Editing a nanobody against a DUF2147 domain-containing protein

The nanobody covers a patch of strands and neighbouring loops on its target, a DUF2147 domain-containing protein from Bacteroidota. This surface mixes aromatic and other nonpolar side chains with lysines, glutamates and uncharged polar groups.

Target: MRLLSILILSLTCLLKPAYGPDTDTPANRICGKWESSEKNLVVEVYPYKNTFRAKMIRFTGGVSKAQPMESITDKKNPDPALRNRKVLGMDVVENLVYNPKSDSWENGRIYEIQSGKTWSAAAYLENENTLKVKGYWKVKLLGKTMTFHRL

Starting nanobody: QVQLVESGGGLVQTGGSLRLSCAASGRTSSLPLYGWFRQAPGKEREFVSSIYVSDGNTFYANSVKGRFTISRDNAKNTVYLQMNSLKAEDTAVYYCAAAGLFVFDVEDEDAYNYWGQGTQVTVSS

Structure prediction before any mutation:
Amino acid sequence: MRLLSILILSLTCLLKPAYGPDTDTPANRICGKWESSEKNLVVEVYPYKNTFRAKMIRFTGGVSKAQPMESITDKKNPDPALRNRKVLGMDVVENLVYNPKSDSWENGRIYEIQSGKTWSAAAYLENENTLKVKGYWKVKLLGKTMTFHRL
Amino acid sequence: QVQLVESGGGLVQTGGSLRLSCAASGRTSSLPLYGWFRQAPGKEREFVSSIYVSDGNTFYANSVKGRFTISRDNAKNTVYLQMNSLKAEDTAVYYCAAAGLFVFDVEDEDAYNYWGQGTQVTVSS
């Protein structure tokens, strides 16, 4: 009973940090809410298994009085079965994997809602409050970069 | 509620110059990308040039590279296309376009949400 109590306490400390360890791990620095430099998009980056995802939480593209944000659907999706899903709350980045050697998140996929196309994705922190997300076809150097600021 | 209005089209001689303007109004402060497309008689609409708002990076179709320059005046919410060394094959209706979200393939017209009604450019010998 005493050995099991000690093991449970040790596991709890390793698995459920009180206030800091998730934000202190190098990989989890990408997590949180991020606003694009154009202020037209807010995403939330969150952990998913051993990867990171980003979901749409606010956007202005395609929004009008006749088409409020909550009504916008994924109309351009190549799969017709997905075209009626709502854009709000949808994952647009998936499978980002932290690489400690380069201090970057690699091997992701980014979905471009306006065209229905998917790109390879990589991300890095320029500083603690600035996230760079690159979408590319084959070679990262030829990719194009979005800039986000931490909220 | 974004509106795009082109101006500056007209008739010009081969070798001449023309400057197109695209005035953007409405909720324009958050648009990440502006572009120019053109459609010649009997042809499909084709990419001409584009500019990212955030970093000012520009892109050009090979047929216009070195002759055309895209620029933007943030204060006026206006995008320009300076067209130099004009050729007969530049004759087309020129459209201003904008995207409401970031676009990775700037040449893909399907990724642009907002379109002007176009301005005619005619290059004669």

Residues are numbered sequentially along each chain, without an antibody numbering scheme. All structures and binding changes here are computed predictions, not measurements. Each variant is built from and compared with the parent, the best design up to that point. Edits are always to the binder, in its loops CDR1, CDR2 and CDR3.

1. The first variant has leucine in place of Phe59, a CDR2 residue that rests against the target's Lys144. With this edit applied, predicted binding is reduced. Leu59 makes no lasting contact with the target, probably because it cannot reach the lysine as the larger ring does. The parent is kept.

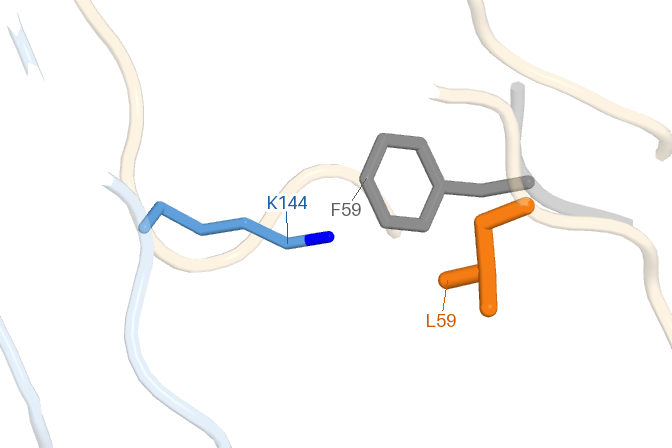
Leucine in place of Phe59 beside the target's Lys144, with the old side chain gray, the new one orange and target residues blue. Only one of the repeated predictions is pictured each time, with dashes for its possible hydrogen bonds; some don't hold up in repeat predictions, and the text doesn't count them.

2. This variant has isoleucine in place of Val106, which sits in CDR3 and only grazes the target's Lys144. By the model's reckoning, it is a weaker binder than the parent. Isoleucine touches the lysine just as lightly, so the contacts do not explain the loss. Valine stays.

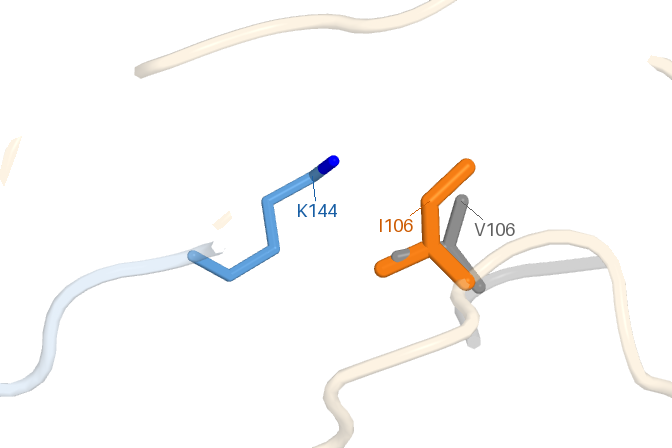
Isoleucine in place of Val106, with the target's Lys144.

3. Two edits come together: arginine in place of Ser30 and lysine in place of Phe102. In CDR1, Ser30 hydrogen-bonds to the target's Asn40 and Thr60; in CDR3, Phe102 lies against the target's Lys144, Thr145 and Met146. The predicted result is a severe impairment, and the model cannot place the binder reliably. A positive charge may be ill suited to a site between methionine and lysine, though the bulky arginine could also be responsible. Both edits are dropped.

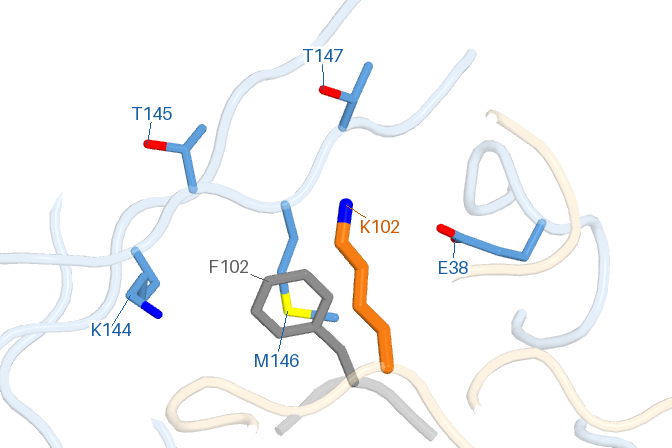
Lysine in place of Phe102, with the target's Glu38, Lys144, Thr145, Met146 and Thr147.

4. The next CDR3 edits are phenylalanine in place of Leu101 and serine in place of Ala111. Both original residues make backbone hydrogen bonds to the target's Gln114, and Leu101 also leans against it. With these edits applied, binding is expected to weaken. Ser111 keeps its bond, and Phe101 spreads across the target's Met56, Phe59, Gly61, Ile113 and Gln114, but the binder's positions 100 and 101 lose their backbone bonds to Gln114. The broader contact may come at the cost of shifting the loop. The parent stands.

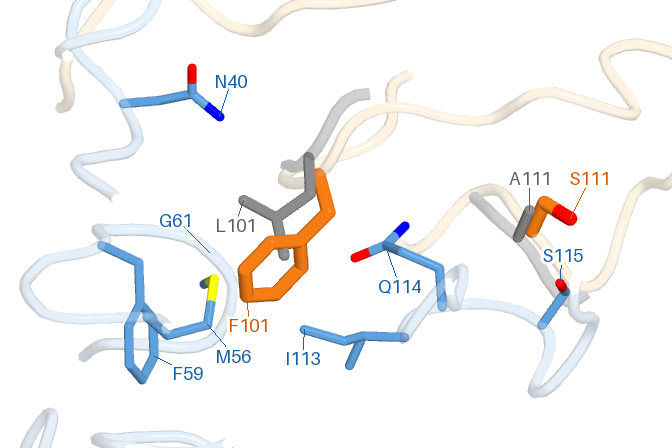
Phenylalanine in place of Leu101 and serine in place of Ala111, with target residues including Met56, Phe59, Ile113 and Gln114.

5. This variant has asparagine in place of Ser30, the partner of the target's Asn40 and Thr60, and glutamine in place of Phe104. In CDR3, Phe104 nestles among the target's Ile110, Glu112, Trp119, Gly135, Lys144 and Met146, with backbone bonds to Glu112 and Lys144. The model rates it a far weaker binder than the parent and finds no dependable arrangement for the complex. Glutamine is probably a poor filler for this largely nonpolar pocket, although its effect cannot be separated from the asparagine's. Neither edit is kept.

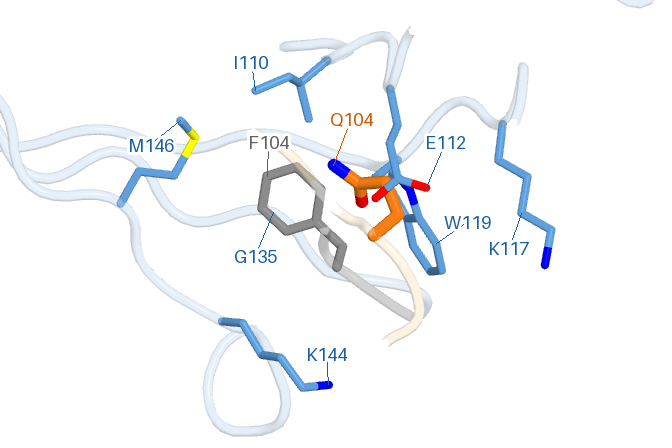
Glutamine in place of Phe104, laid onto the parent's pose, with target residues including Ile110, Trp119 and Met146.

6. Here the edits are aspartate in place of Ser29, which brushes the target's Glu38 from CDR1, and aspartate in place of Phe59, which rests on the target's Lys144. The prediction is an improvement. Asp29 still only brushes Glu38, while Asp59 forms a salt bridge with Lys144. Pairing opposite charges is a plausible source of the gain, though neither edit is tested alone. This variant becomes the parent.

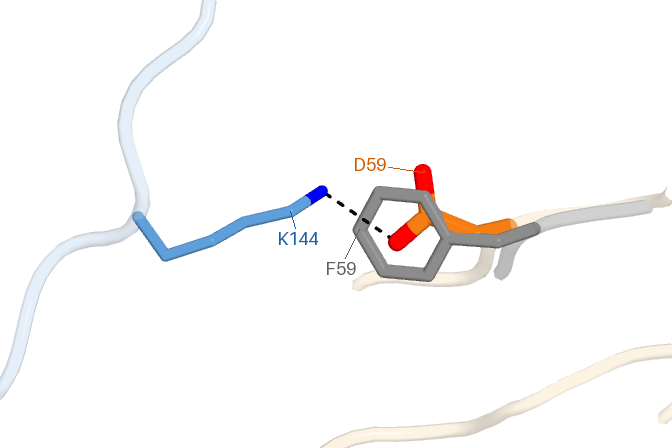
Aspartate in place of Phe59, with the target's Lys144.

7. In CDR2, the variant has lysine in place of Tyr52, which lies along the target's Lys144, and threonine in place of Val53, which has no consistent target contact. With these edits applied, modelled binding is reduced. Lys52 only skims the target's Glu38, Lys144 and Thr145, and Thr53 skims Glu38. Despite some new contacts elsewhere, the binder's Phe102 loses Lys144 and Thr145, and its Asp105 loses a salt bridge that the parent makes to the target's Lys117. Repulsion between Lys52 and Lys144 may contribute. Both edits are discarded.

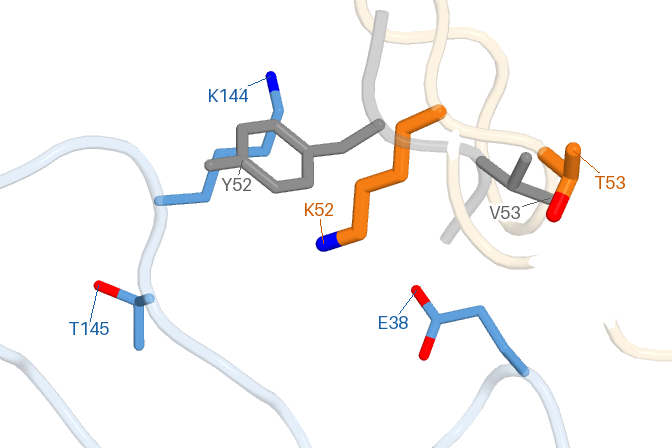
Lysine in place of Tyr52 and threonine in place of Val53, with the target's Glu38, Lys144 and Thr145.

8. The single edit is proline in place of Val53, the CDR2 residue without a regular partner on the target. By the model's reckoning, this variant is a stronger binder than the parent. Proline has no regular partner either, and the changes appear in CDR3. The binder's Val103 now meets the target's Glu112 and Gln114, and its Tyr114 hydrogen-bonds to the backbone of the target's Gly62, while its Leu101 gives up the backbone bond to Gln114. Proline restricts the backbone, so it may act indirectly on how the loops sit. This is the new parent.

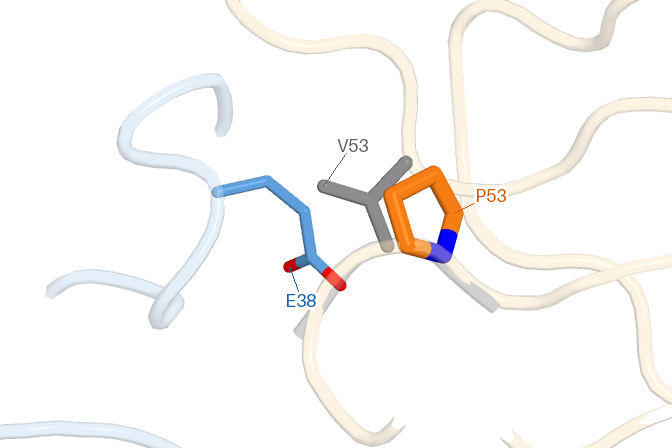
Proline in place of Val53, with the target's Glu38.

9. This variant has glutamine in place of Ala99 and glutamate in place of Asp105, both in CDR3. Ala99 lightly touches the target's Gln114, while Asp105 pairs with the target's Lys117 and lies against Trp119. A large impairment is predicted, with no trustworthy placement of the binder. The charges are unchanged but both side chains are longer, so crowding at either site is possible. The parent is retained.

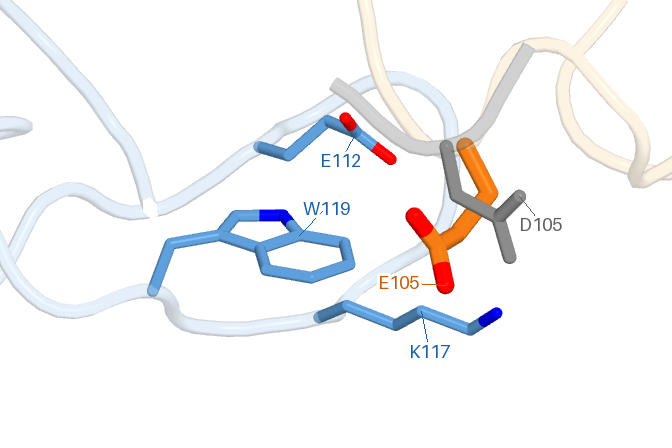
Glutamate in place of Asp105, laid onto the parent's pose, with the target's Glu112, Lys117 and Trp119.

10. The edit is tyrosine in place of Asn113, a CDR3 residue that hydrogen-bonds to the target's Gln114. With it applied, binding is predicted to fall. The ring lies against the target's Gly61, Gly62 and Gln114 without making that bond. The binder's Leu101 regains its backbone bond to Gln114, but its Val103 loses the target's Glu112 and Gln114, and its Asp110 loses a backbone bond to the target's Lys76. The bulkier residue appears to displace the loop. Asparagine stays.

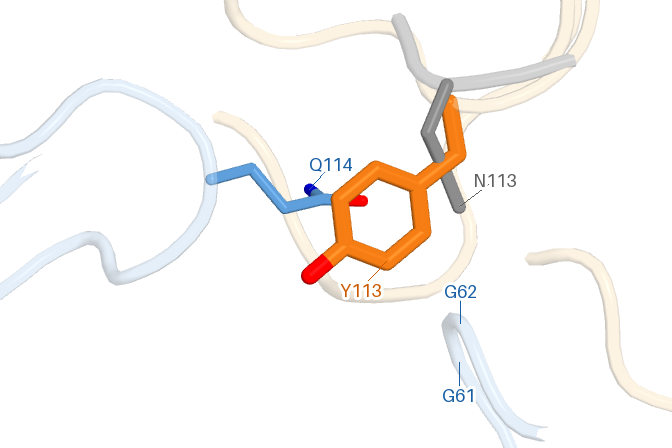
Tyrosine in place of Asn113, with the target's Gly61, Gly62 and Gln114.

11. This variant has tyrosine in place of Leu31, which grazes the target's Glu38 from CDR1, and leucine in place of Asp59, the salt-bridge partner of the target's Lys144. The model makes it a much weaker binder than the parent. Tyr31 only brushes the target's Gly61 and Gly62, and Leu59 again finds no lasting contact. The binder's Leu101 gains contacts, but its Phe102 loses Lys144 and Thr145, and its Val103 loses Glu112. Removing the salt bridge probably matters, though the tyrosine may share the blame. Neither edit goes forward.

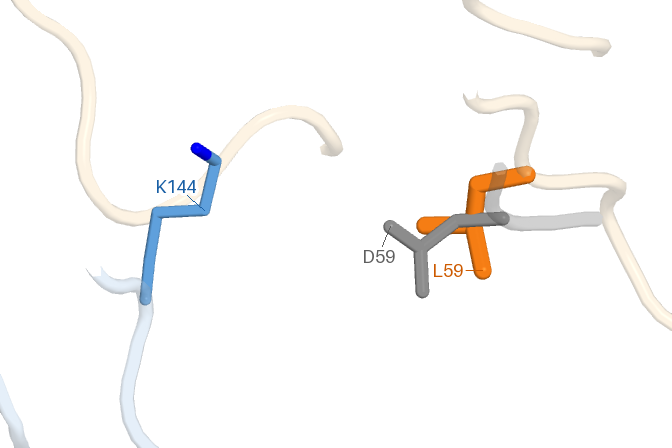
Leucine in place of Asp59, with the target's Lys144.

12. Next comes isoleucine in place of Leu101, which in this parent rests against the target's Ile113 and Gln114. The computed outcome is a large impairment. The new residue touches the target's Gly61 and Gln114 and makes a backbone bond to the latter, but leaves Ile113, while the binder's Val103 loses the target's Glu112. Branching close to the backbone may fit this stretch of CDR3 poorly, though these modest shifts hardly explain the size of the drop. Leucine is kept.

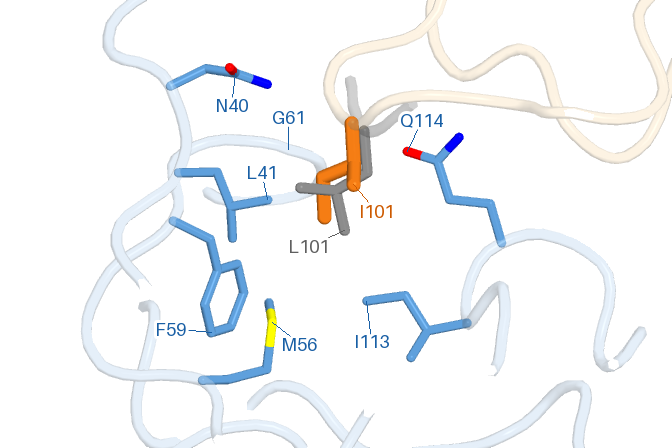
Isoleucine in place of Leu101, with target residues including Gly61, Ile113 and Gln114.

13. The variant has leucine in place of Phe102, whose ring lies on the target's Lys144, Thr145 and Met146. With this edit applied, predicted binding is greatly reduced. Leu102 keeps Met146 and reaches the target's Leu41, but loses Lys144 and Thr145. Nonpolar character alone seems insufficient here, probably because a broad, flat ring is needed to span the strand. The parent is unchanged.

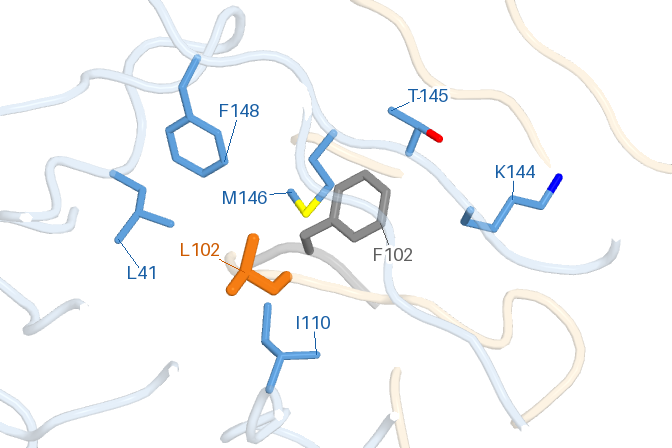
Leucine in place of Phe102, with target residues including Leu41, Lys144, Thr145 and Met146.

14. The edits are valine in place of Asp29 and leucine in place of Tyr52. In this parent, Asp29 touches and hydrogen-bonds to the target's Thr60, and Tyr52 lies along the target's Lys144. By the model's reckoning, the variant is a weaker binder than the parent. Val29 has no regular contact, and the binder's Ser54 no longer rests on the target's Glu38. Leu52 still meets Lys144, as the binder's Val106 now does. Losing either the polar group or the ring could account for the decline, and both edits are dropped.

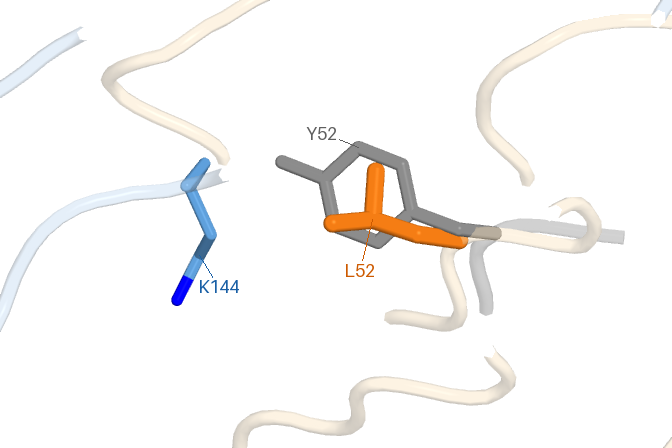
Leucine in place of Tyr52, with the target's Lys144.

15. This variant has tryptophan in place of Tyr52, beside the target's Lys144, and proline in place of Leu101, beside the target's Ile113 and Gln114. The prediction is a severe impairment, and the binder's position becomes uncertain. Proline may distort a CDR3 position already sensitive to shape, or tryptophan may crowd the lysine. The parent stands.

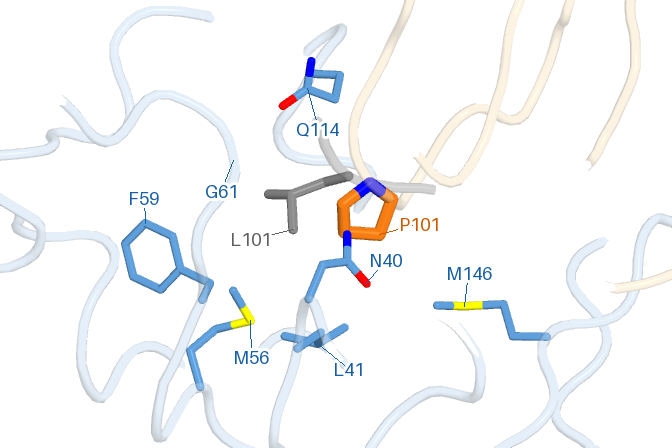
Proline in place of Leu101, laid onto the parent's pose, with target residues including Met56, Phe59 and Gln114.

16. The edit is asparagine in place of Asp29, the hydrogen-bond partner of the target's Thr60. With it applied, predicted binding is about the same. Asn29 holds no steady contact, which suggests that neither the charge nor the Thr60 bond matters much. That in turn points toward position 59 for the gain in variant 6. The parent is kept.

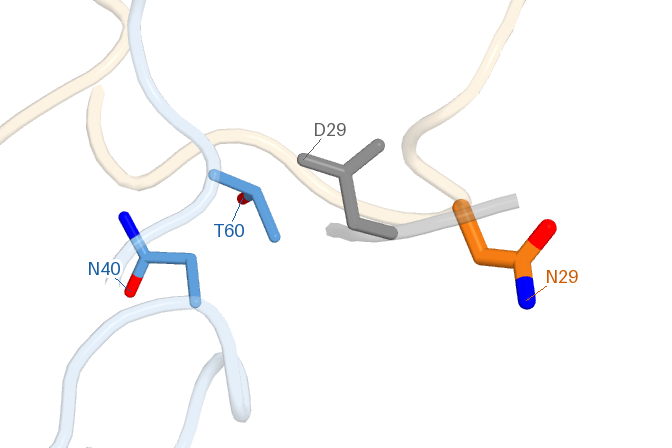
Asparagine in place of Asp29, with the target's Asn40 and Thr60.

The best design overall is variant 8, with aspartate in place of Ser29, proline in place of Val53 and aspartate in place of Phe59. It is predicted to bind far better than the starting nanobody, and its interface is modelled with confidence.

Final nanobody: QVQLVESGGGLVQTGGSLRLSCAASGRTDSLPLYGWFRQAPGKEREFVSSIYPSDGNTDYANSVKGRFTISRDNAKNTVYLQMNSLKAEDTAVYYCAAAGLFVFDVEDEDAYNYWGQGTQVTVSS

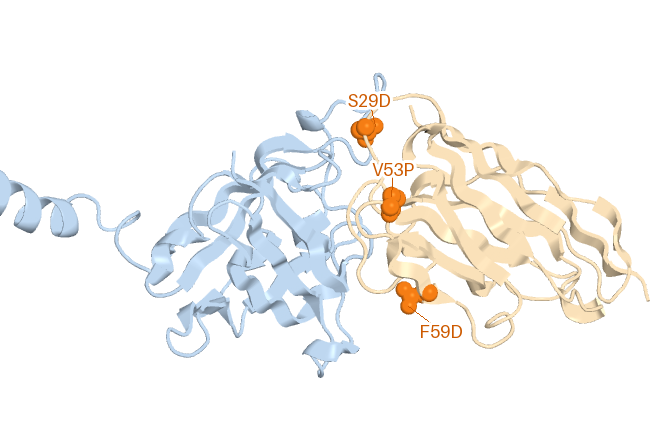
The whole final complex, with the target pale blue, the binder pale orange and the side chains that differ from the start as orange spheres.

Against this target, the predictions favor a closely fitted CDR3. The binder's Phe102 spans the target's strand from Lys144 to Met146, and its Phe104 fills the pocket by the target's Ile110 and Trp119; the case for an aromatic ring is most direct at 102. Leucine suits binder position 101, and a small polar asparagine suits 113, both beside the target's Gln114.

Around this core, the predictions favor acidic residues facing the target's lysines: Asp59 for Lys144, and Asp105 and Asp108 for Lys117, although Asp108 is never varied. In CDR2 they favor keeping tyrosine at 52 and placing proline at 53, while in CDR1 position 29 accepts aspartate or asparagine. They disfavor leucine at 59 or 102 and bulkier or differently branched side chains at 101, 106 and 113. On the less certain evidence of paired edits, they also argue against positive charges near the target's Lys144, a polar residue at binder position 104, and longer side chains at 99 and 105.